User: The target is a putative helix-turn-helix domain protein: MDMNNISPQSKRIRELRIELQLSQEDFAERLKLKRNTISLIENGKRNASNRTLKDICDAWSVSYDWLANGIGNMFCAKDTDKEFAQLIGKLSKTENELERELILKMFKLNKKYLALFNNMLDSLLEIEE

The starting nanobody, numbered sequentially, is: QVQLQESGGGLVQPGGSLRLSCAASGSISSFNSMGWYRQDPGKGRELVALIRSGQYPYYAGSVKGRFTISRDNAKNTVYLEMSSLKPEDTAVYYCNAFRWPDDDSYENFWGQGTQVTVSS

Predicted complex (target, then binder):
Amino acid sequence: MDMNNISPQSKRIRELRIELQLSQEDFAERLKLKRNTISLIENGKRNASNRTLKDICDAWSVSYDWLANGIGNMFCAKDTDKEFAQLIGKLSKTENELERELILKMFKLNKKYLALFNNMLDSLLEIEE
Amino acid sequence: QVQLQESGGGLVQPGGSLRLSCAASGSISSFNSMGWYRQDPGKGRELVALIRSGQYPYYAGSVKGRFTISRDNAKNTVYLEMSSLKPEDTAVYYCNAFRWPDDDSYENFWGQGTQVTVSS
């Protein structure tokens, strides 16, 4: 290992790939990159772009804080946390007035009623399956 | 030096459930991660699920919501609970254990595999 110029971020990218049991070629293919690009990133000769970091996180449910900064666990704490972040992004752009209205009402709800509301949603989700 | 033994495979109808077990000959707390891979005839091994100690697991998109990986350190065993099984889940399932003994090297252990067949 060349220890002189390899950033902690590049080392975490290599660590992730090896723990996933992926060759540089397979890792690159999933990200729509060339193998050589992954090699250069892992060797510290090229910085991973923010887009590449995001693509890694999306592909393998990796925590961005861990990948970029080494904070926390390698994989997201919950799949629901990733789904929630994606939904918030979609909701900021939604043209569905009912969805927007429901979210605004939910944030206005007194906290003691949130558990009741959640139980109601659980019951509704059980009706058709 | 660690030996991994899979069990729990078999024939099941679509929609059915199976629980795979992977028993290790030594403590699994020494491994950074353990996982399940599967292999179709004529294809390479595909990661199905991976669990790191004390962390939430990774699941491949094709099995998310249907499979659950867990570990029992007291029994030195990792499980894959499979539900809503589909014919495309048919494969040999392999247990893997992985660790970093130091910054520059890693150790990788595989079981012998257990067949899962989903057909009507």

Reply: All structures and binding changes here come from computational predictions, not measurements.

User: The first candidate puts tryptophan in place of the binder's Tyr58, which rests against target Trp60 and Phe75, and asparagine in place of Asp104, which has no steady contact. Does this improve binding?

Reply: No, the prediction is roughly neutral, so the starting design remains the running best. Trp58 keeps both partners and adds a hydrogen bond to the Trp60 backbone, while Asn104 grazes target Arg14. This aromatic patch seems to tolerate a larger ring.

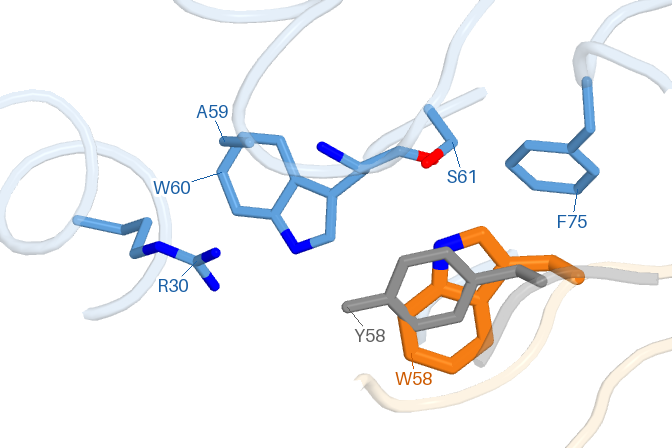
Tryptophan in place of Tyr58 near target Trp60 and Phe75, with the old side chain gray, the new one orange and target residues blue. Throughout, dashed lines are the polar contacts of just the one model drawn; a bond that most other predictions lack is treated as absent in the text.

User: What affinity change is expected from isoleucine in place of Leu50 and lysine in place of Tyr58? Both originals touch target Phe75.

Reply: A large predicted decrease, with no reliable bound arrangement. Trading a ring for a flexible, charged chain probably suits the aromatic patch poorly, though isoleucine's branching may also matter.

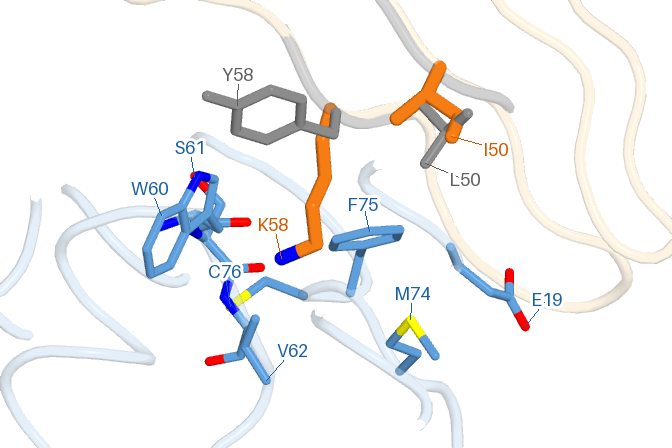
Lysine in place of Tyr58 and isoleucine in place of Leu50, overlaid on the earlier pose near target Trp60 and Phe75.

User: Binder Arg52 forms salt bridges with target Glu15 and Glu19. Does glutamate in its place, with histidine in place of Tyr58, sacrifice binding strength?

Reply: Yes, heavily, in the prediction, and no convincing complex emerges. Glutamate would put a negative charge beside two others, a likely cause, although histidine's effect cannot be separated out.

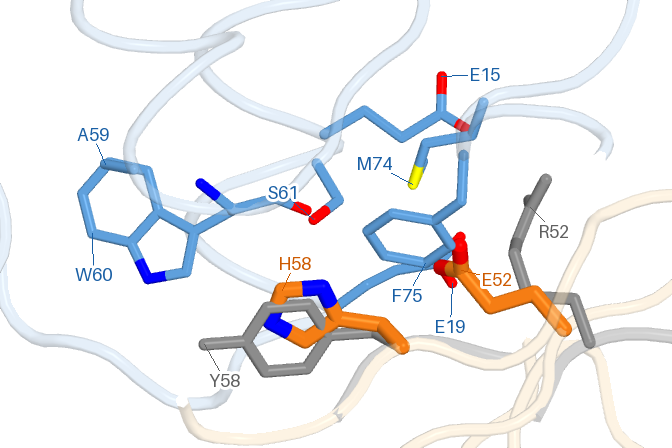
Glutamate in place of Arg52 and histidine in place of Tyr58, overlaid on the earlier pose near target Glu15, Glu19 and Trp60.

User: With tyrosines in place of both Leu50 and Arg52, which share target Phe75, can the binder out-bind the running best?

Reply: No, it is predicted to fall far short, and its placement is uncertain. Tyrosine cannot form arginine's salt bridges, and two bulky rings may crowd the site.

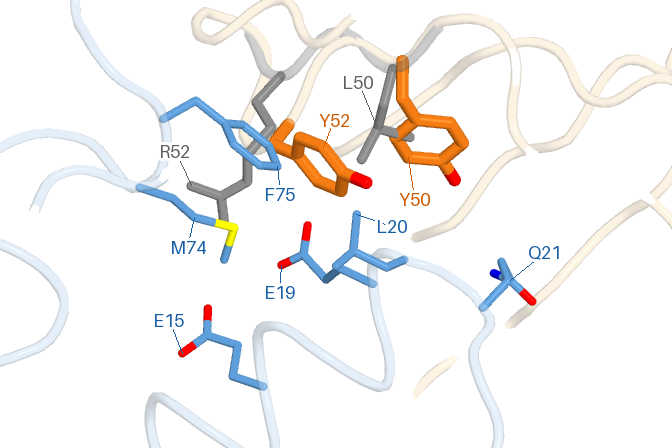
Tyrosines in place of Arg52 and Leu50, overlaid on the earlier pose near target Glu15, Glu19 and Phe75.

User: Any benefit from alanine in place of Ser33, which grazes target Glu19, and tyrosine in place of Phe98, which lies against target Ile18 and Glu19?

Reply: None. The pair is a major predicted liability, leaving no trustworthy pose. Perhaps position 98 lacks room for a hydroxyl, or the one on Ser33 is needed.

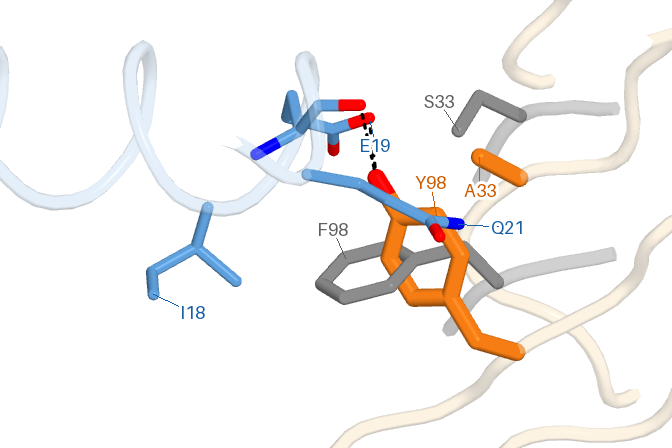
Tyrosine in place of Phe98 and alanine in place of Ser33, with target Ile18, Glu19 and Gln21.

User: With leucine in place of that same Phe98, and asparagine in place of Met34, which has no steady contact, would the binder hold on more firmly?

Reply: Yes, more firmly by prediction, and this becomes the running best. Leu98 still meets Ile18 and Glu19, while Asn34 stays off the target. Binder Asp103 gains a salt bridge to target Lys11, Leu50 reaches Glu19 and Tyr56 reaches Asn73, though Trp100 loses its packing against Glu19. A smaller hydrophobic side chain may let the loops settle closer, but Asn34 could contribute indirectly.

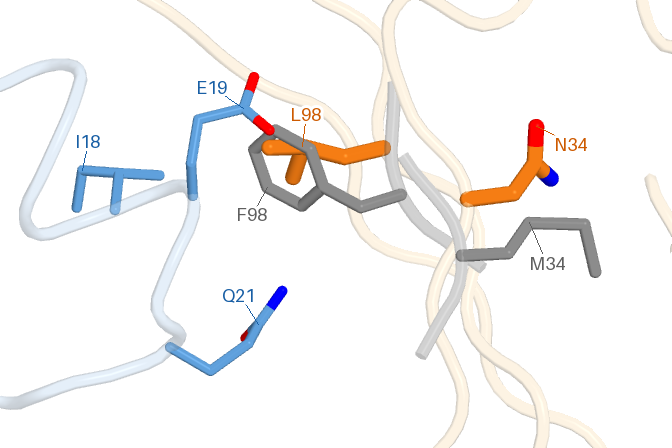
Leucine in place of Phe98 and asparagine in place of Met34, with target Ile18, Glu19 and Gln21.

User: Binder Ser33 now hydrogen-bonds to target Glu19, and Tyr106 covers target Ile18. Does glycine in place of Ser33, with asparagine in place of Tyr106, improve binding?

Reply: No, predicted binding is far worse, with no dependable pose. Losing either the hydrogen bond or the ring over hydrophobic Ile18 could explain it.

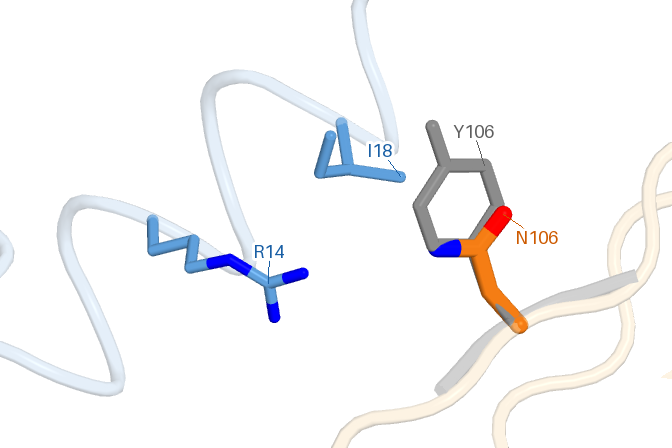
Asparagine in place of Tyr106, overlaid on the earlier pose near target Arg14 and Ile18.

User: What is the expected affinity change with proline in place of Gly54, which brushes target Asn73, and glutamate in place of Asp104, whose backbone now hydrogen-bonds to target Arg14?

Reply: A predicted decrease. Glu104 keeps the backbone bond and binder Arg52 gains packing against Glu19, but Pro54 has no steady contact. Rigid proline may strain the CDR2 loop.

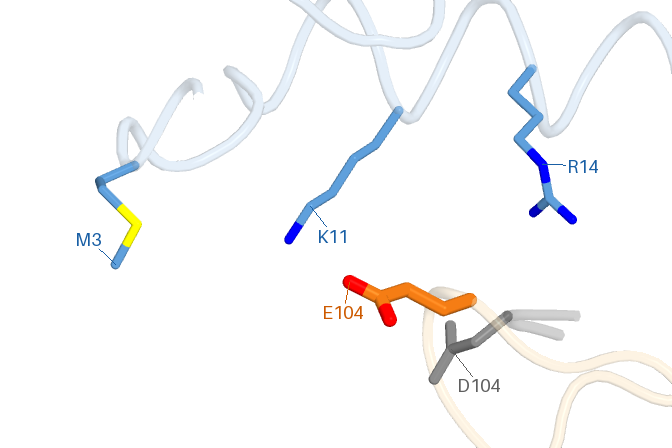
Glutamate in place of Asp104, with target Lys11 and Arg14.

User: Binder Asn96 hydrogen-bonds to target Gln21, while Trp100 lies across target Glu15 and Ile18 and bonds to Glu19. Does threonine in place of Asn96, with valine in place of Trp100, sacrifice strength?

Reply: Yes, predicted strength drops. Thr96 only skims Gln21, Val100 loses steady contact, and the binder's links to Lys11 and Arg14 disappear. Valine is probably too short to anchor CDR3 on this helix.

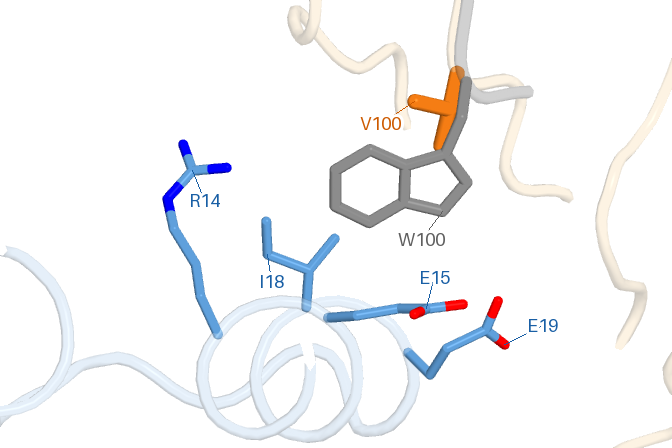
Valine in place of Trp100, with target Glu15, Ile18 and Glu19.

User: Can tyrosine in place of Trp100 out-bind the running best, alongside leucine in place of Gln55, which touches target Asn73 and hydrogen-bonds to the Met74 backbone?

Reply: No, it falls short in the prediction. Tyr100 keeps tryptophan's partners and hydrogen bond, but Leu55 only brushes target Asn73 and Asp122, and binder Asp104 releases Arg14. Leucine's side chain cannot bond to Met74, which may account for part of the loss.

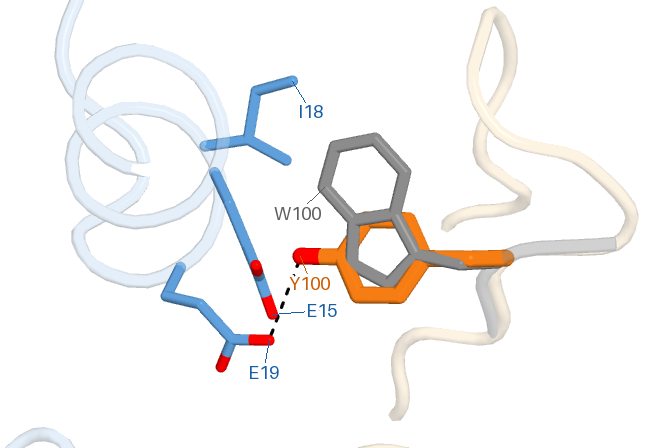
Tyrosine in place of Trp100 near target Glu15, Ile18 and Glu19, with the old binder overlaid on the new pose.

User: Any benefit from serine in place of Gly54, beside target Asn73, and phenylalanine in place of Tyr58, against target Trp60 and Phe75?

Reply: None, it is a predicted liability. Phe58 keeps both partners, but Ser54 makes no steady contact and binder Tyr56 loses Asn73. Together with the proline candidate, this suggests the loop prefers glycine, though neither replacement is tested alone.

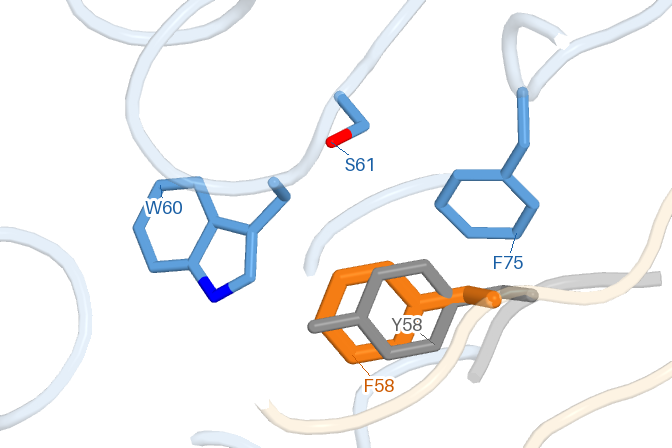
Phenylalanine in place of Tyr58, with target Trp60, Ser61 and Phe75.

User: Would the binder hold more firmly with methionine in place of Arg52, the partner of target Glu15 and Glu19, and arginine in place of Asp104, beside target Arg14?

Reply: No, far less firmly by prediction, with no credible docking. Methionine offers length without charge, so the missing salt bridges are again a likely cause. Arg104 might also repel Arg14.

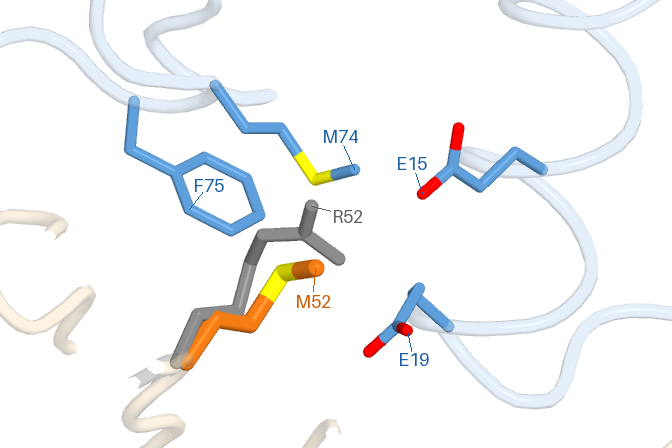
Methionine in place of Arg52, overlaid on the earlier pose near target Glu15, Glu19, Met74 and Phe75.

User: Does leucine in place of Pro101, which has no steady contact, improve binding when paired with threonine in place of Asn108, which hydrogen-bonds to target Gln21?

Reply: Yes, predicted binding improves, making this the running best. Leu101 stays off the target, Thr108 only grazes Gln21, and binder Asn96 also loses its bond there. Binder Arg52 and Trp100, however, gain packing against Glu19. CDR3 may sit better, but the contacts do not clearly explain the gain.

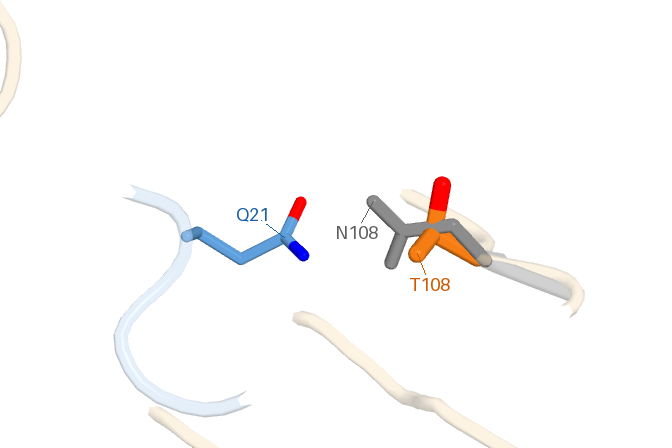
Threonine in place of Asn108, with target Gln21.

User: Binder Leu50 touches target Glu19 and Phe75, and Tyr56 touches target Asn73, Cys76 and Ala77. What affinity change is expected with phenylalanine in place of Leu50 and tryptophan in place of Tyr56?

Reply: A predicted decrease. Phe50 adds target Leu20, but Trp56 trades Asn73 and Cys76 for Asp81, and the salt bridge to Lys11 is lost. The extra bulk may shift the binder.

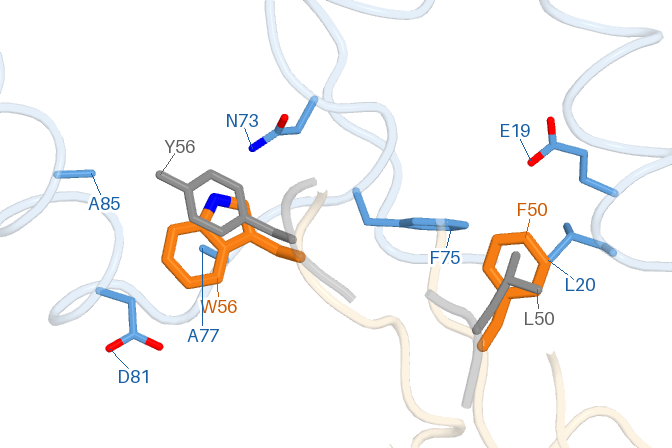
Tryptophan in place of Tyr56 and phenylalanine in place of Leu50, with target Leu20, Phe75, Ala77 and Asp81.

User: Does phenylalanine in place of that Tyr56 sacrifice strength, together with threonine in place of Ser53, which has no steady contact?

Reply: No, predicted strength is preserved, and the running best stands. Phe56 keeps all of tyrosine's partners and Thr53 stays off the target, so the ring seems to matter more than its hydroxyl.

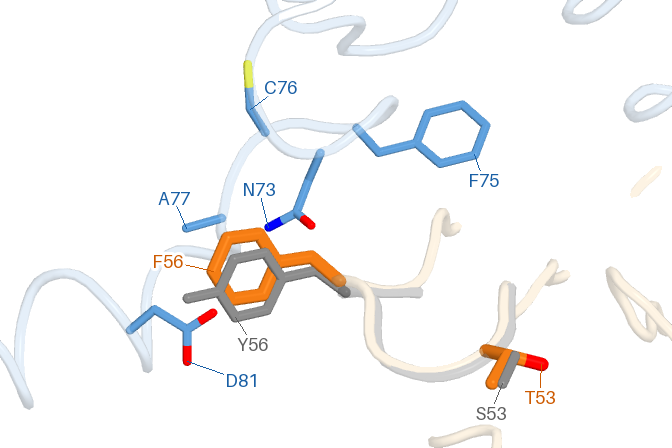
Phenylalanine in place of Tyr56 and threonine in place of Ser53, with target Asn73, Cys76 and Ala77.

User: Which design is best overall?

Reply: The one carrying Asn34, Leu98, Leu101 and Thr108. It is predicted to bind far better than the start, with moderate confidence in its interface: QVQLQESGGGLVQPGGSLRLSCAASGSISSFNSNGWYRQDPGKGRELVALIRSGQYPYYAGSVKGRFTISRDNAKNTVYLEMSSLKPEDTAVYYCNALRWLDDDSYETFWGQGTQVTVSS

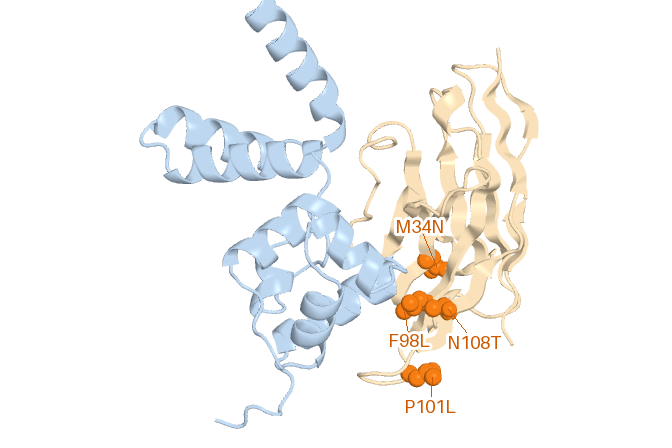
The final complex, with the target pale blue, the binder pale orange and side chains that differ from the start as orange spheres.

User: What does this target want from a binder?

Reply: The predictions favor arginine at binder position 52, facing target Glu15 and Glu19. Around target Ile18, they favor compact, hydrophobic Leu98, a large hydrogen-bonding ring at 100 and Tyr106, with Asp103 nearby to meet target Lys11. Along target Trp60 and the stretch from Asn73 to Ala77, they favor Leu50, polar Gln55, tyrosine or phenylalanine at 56, and tyrosine or tryptophan at 58. Hydrogen bonds to target Gln21 appear dispensable.

The predictions argue against removing the charge at 52, shrinking 100 or 106, enlarging 50 or 56, placing lysine or histidine at 58, and replacing Ser33 or Gly54. Because the replacements come in pairs, each of these single-position lessons is an inference.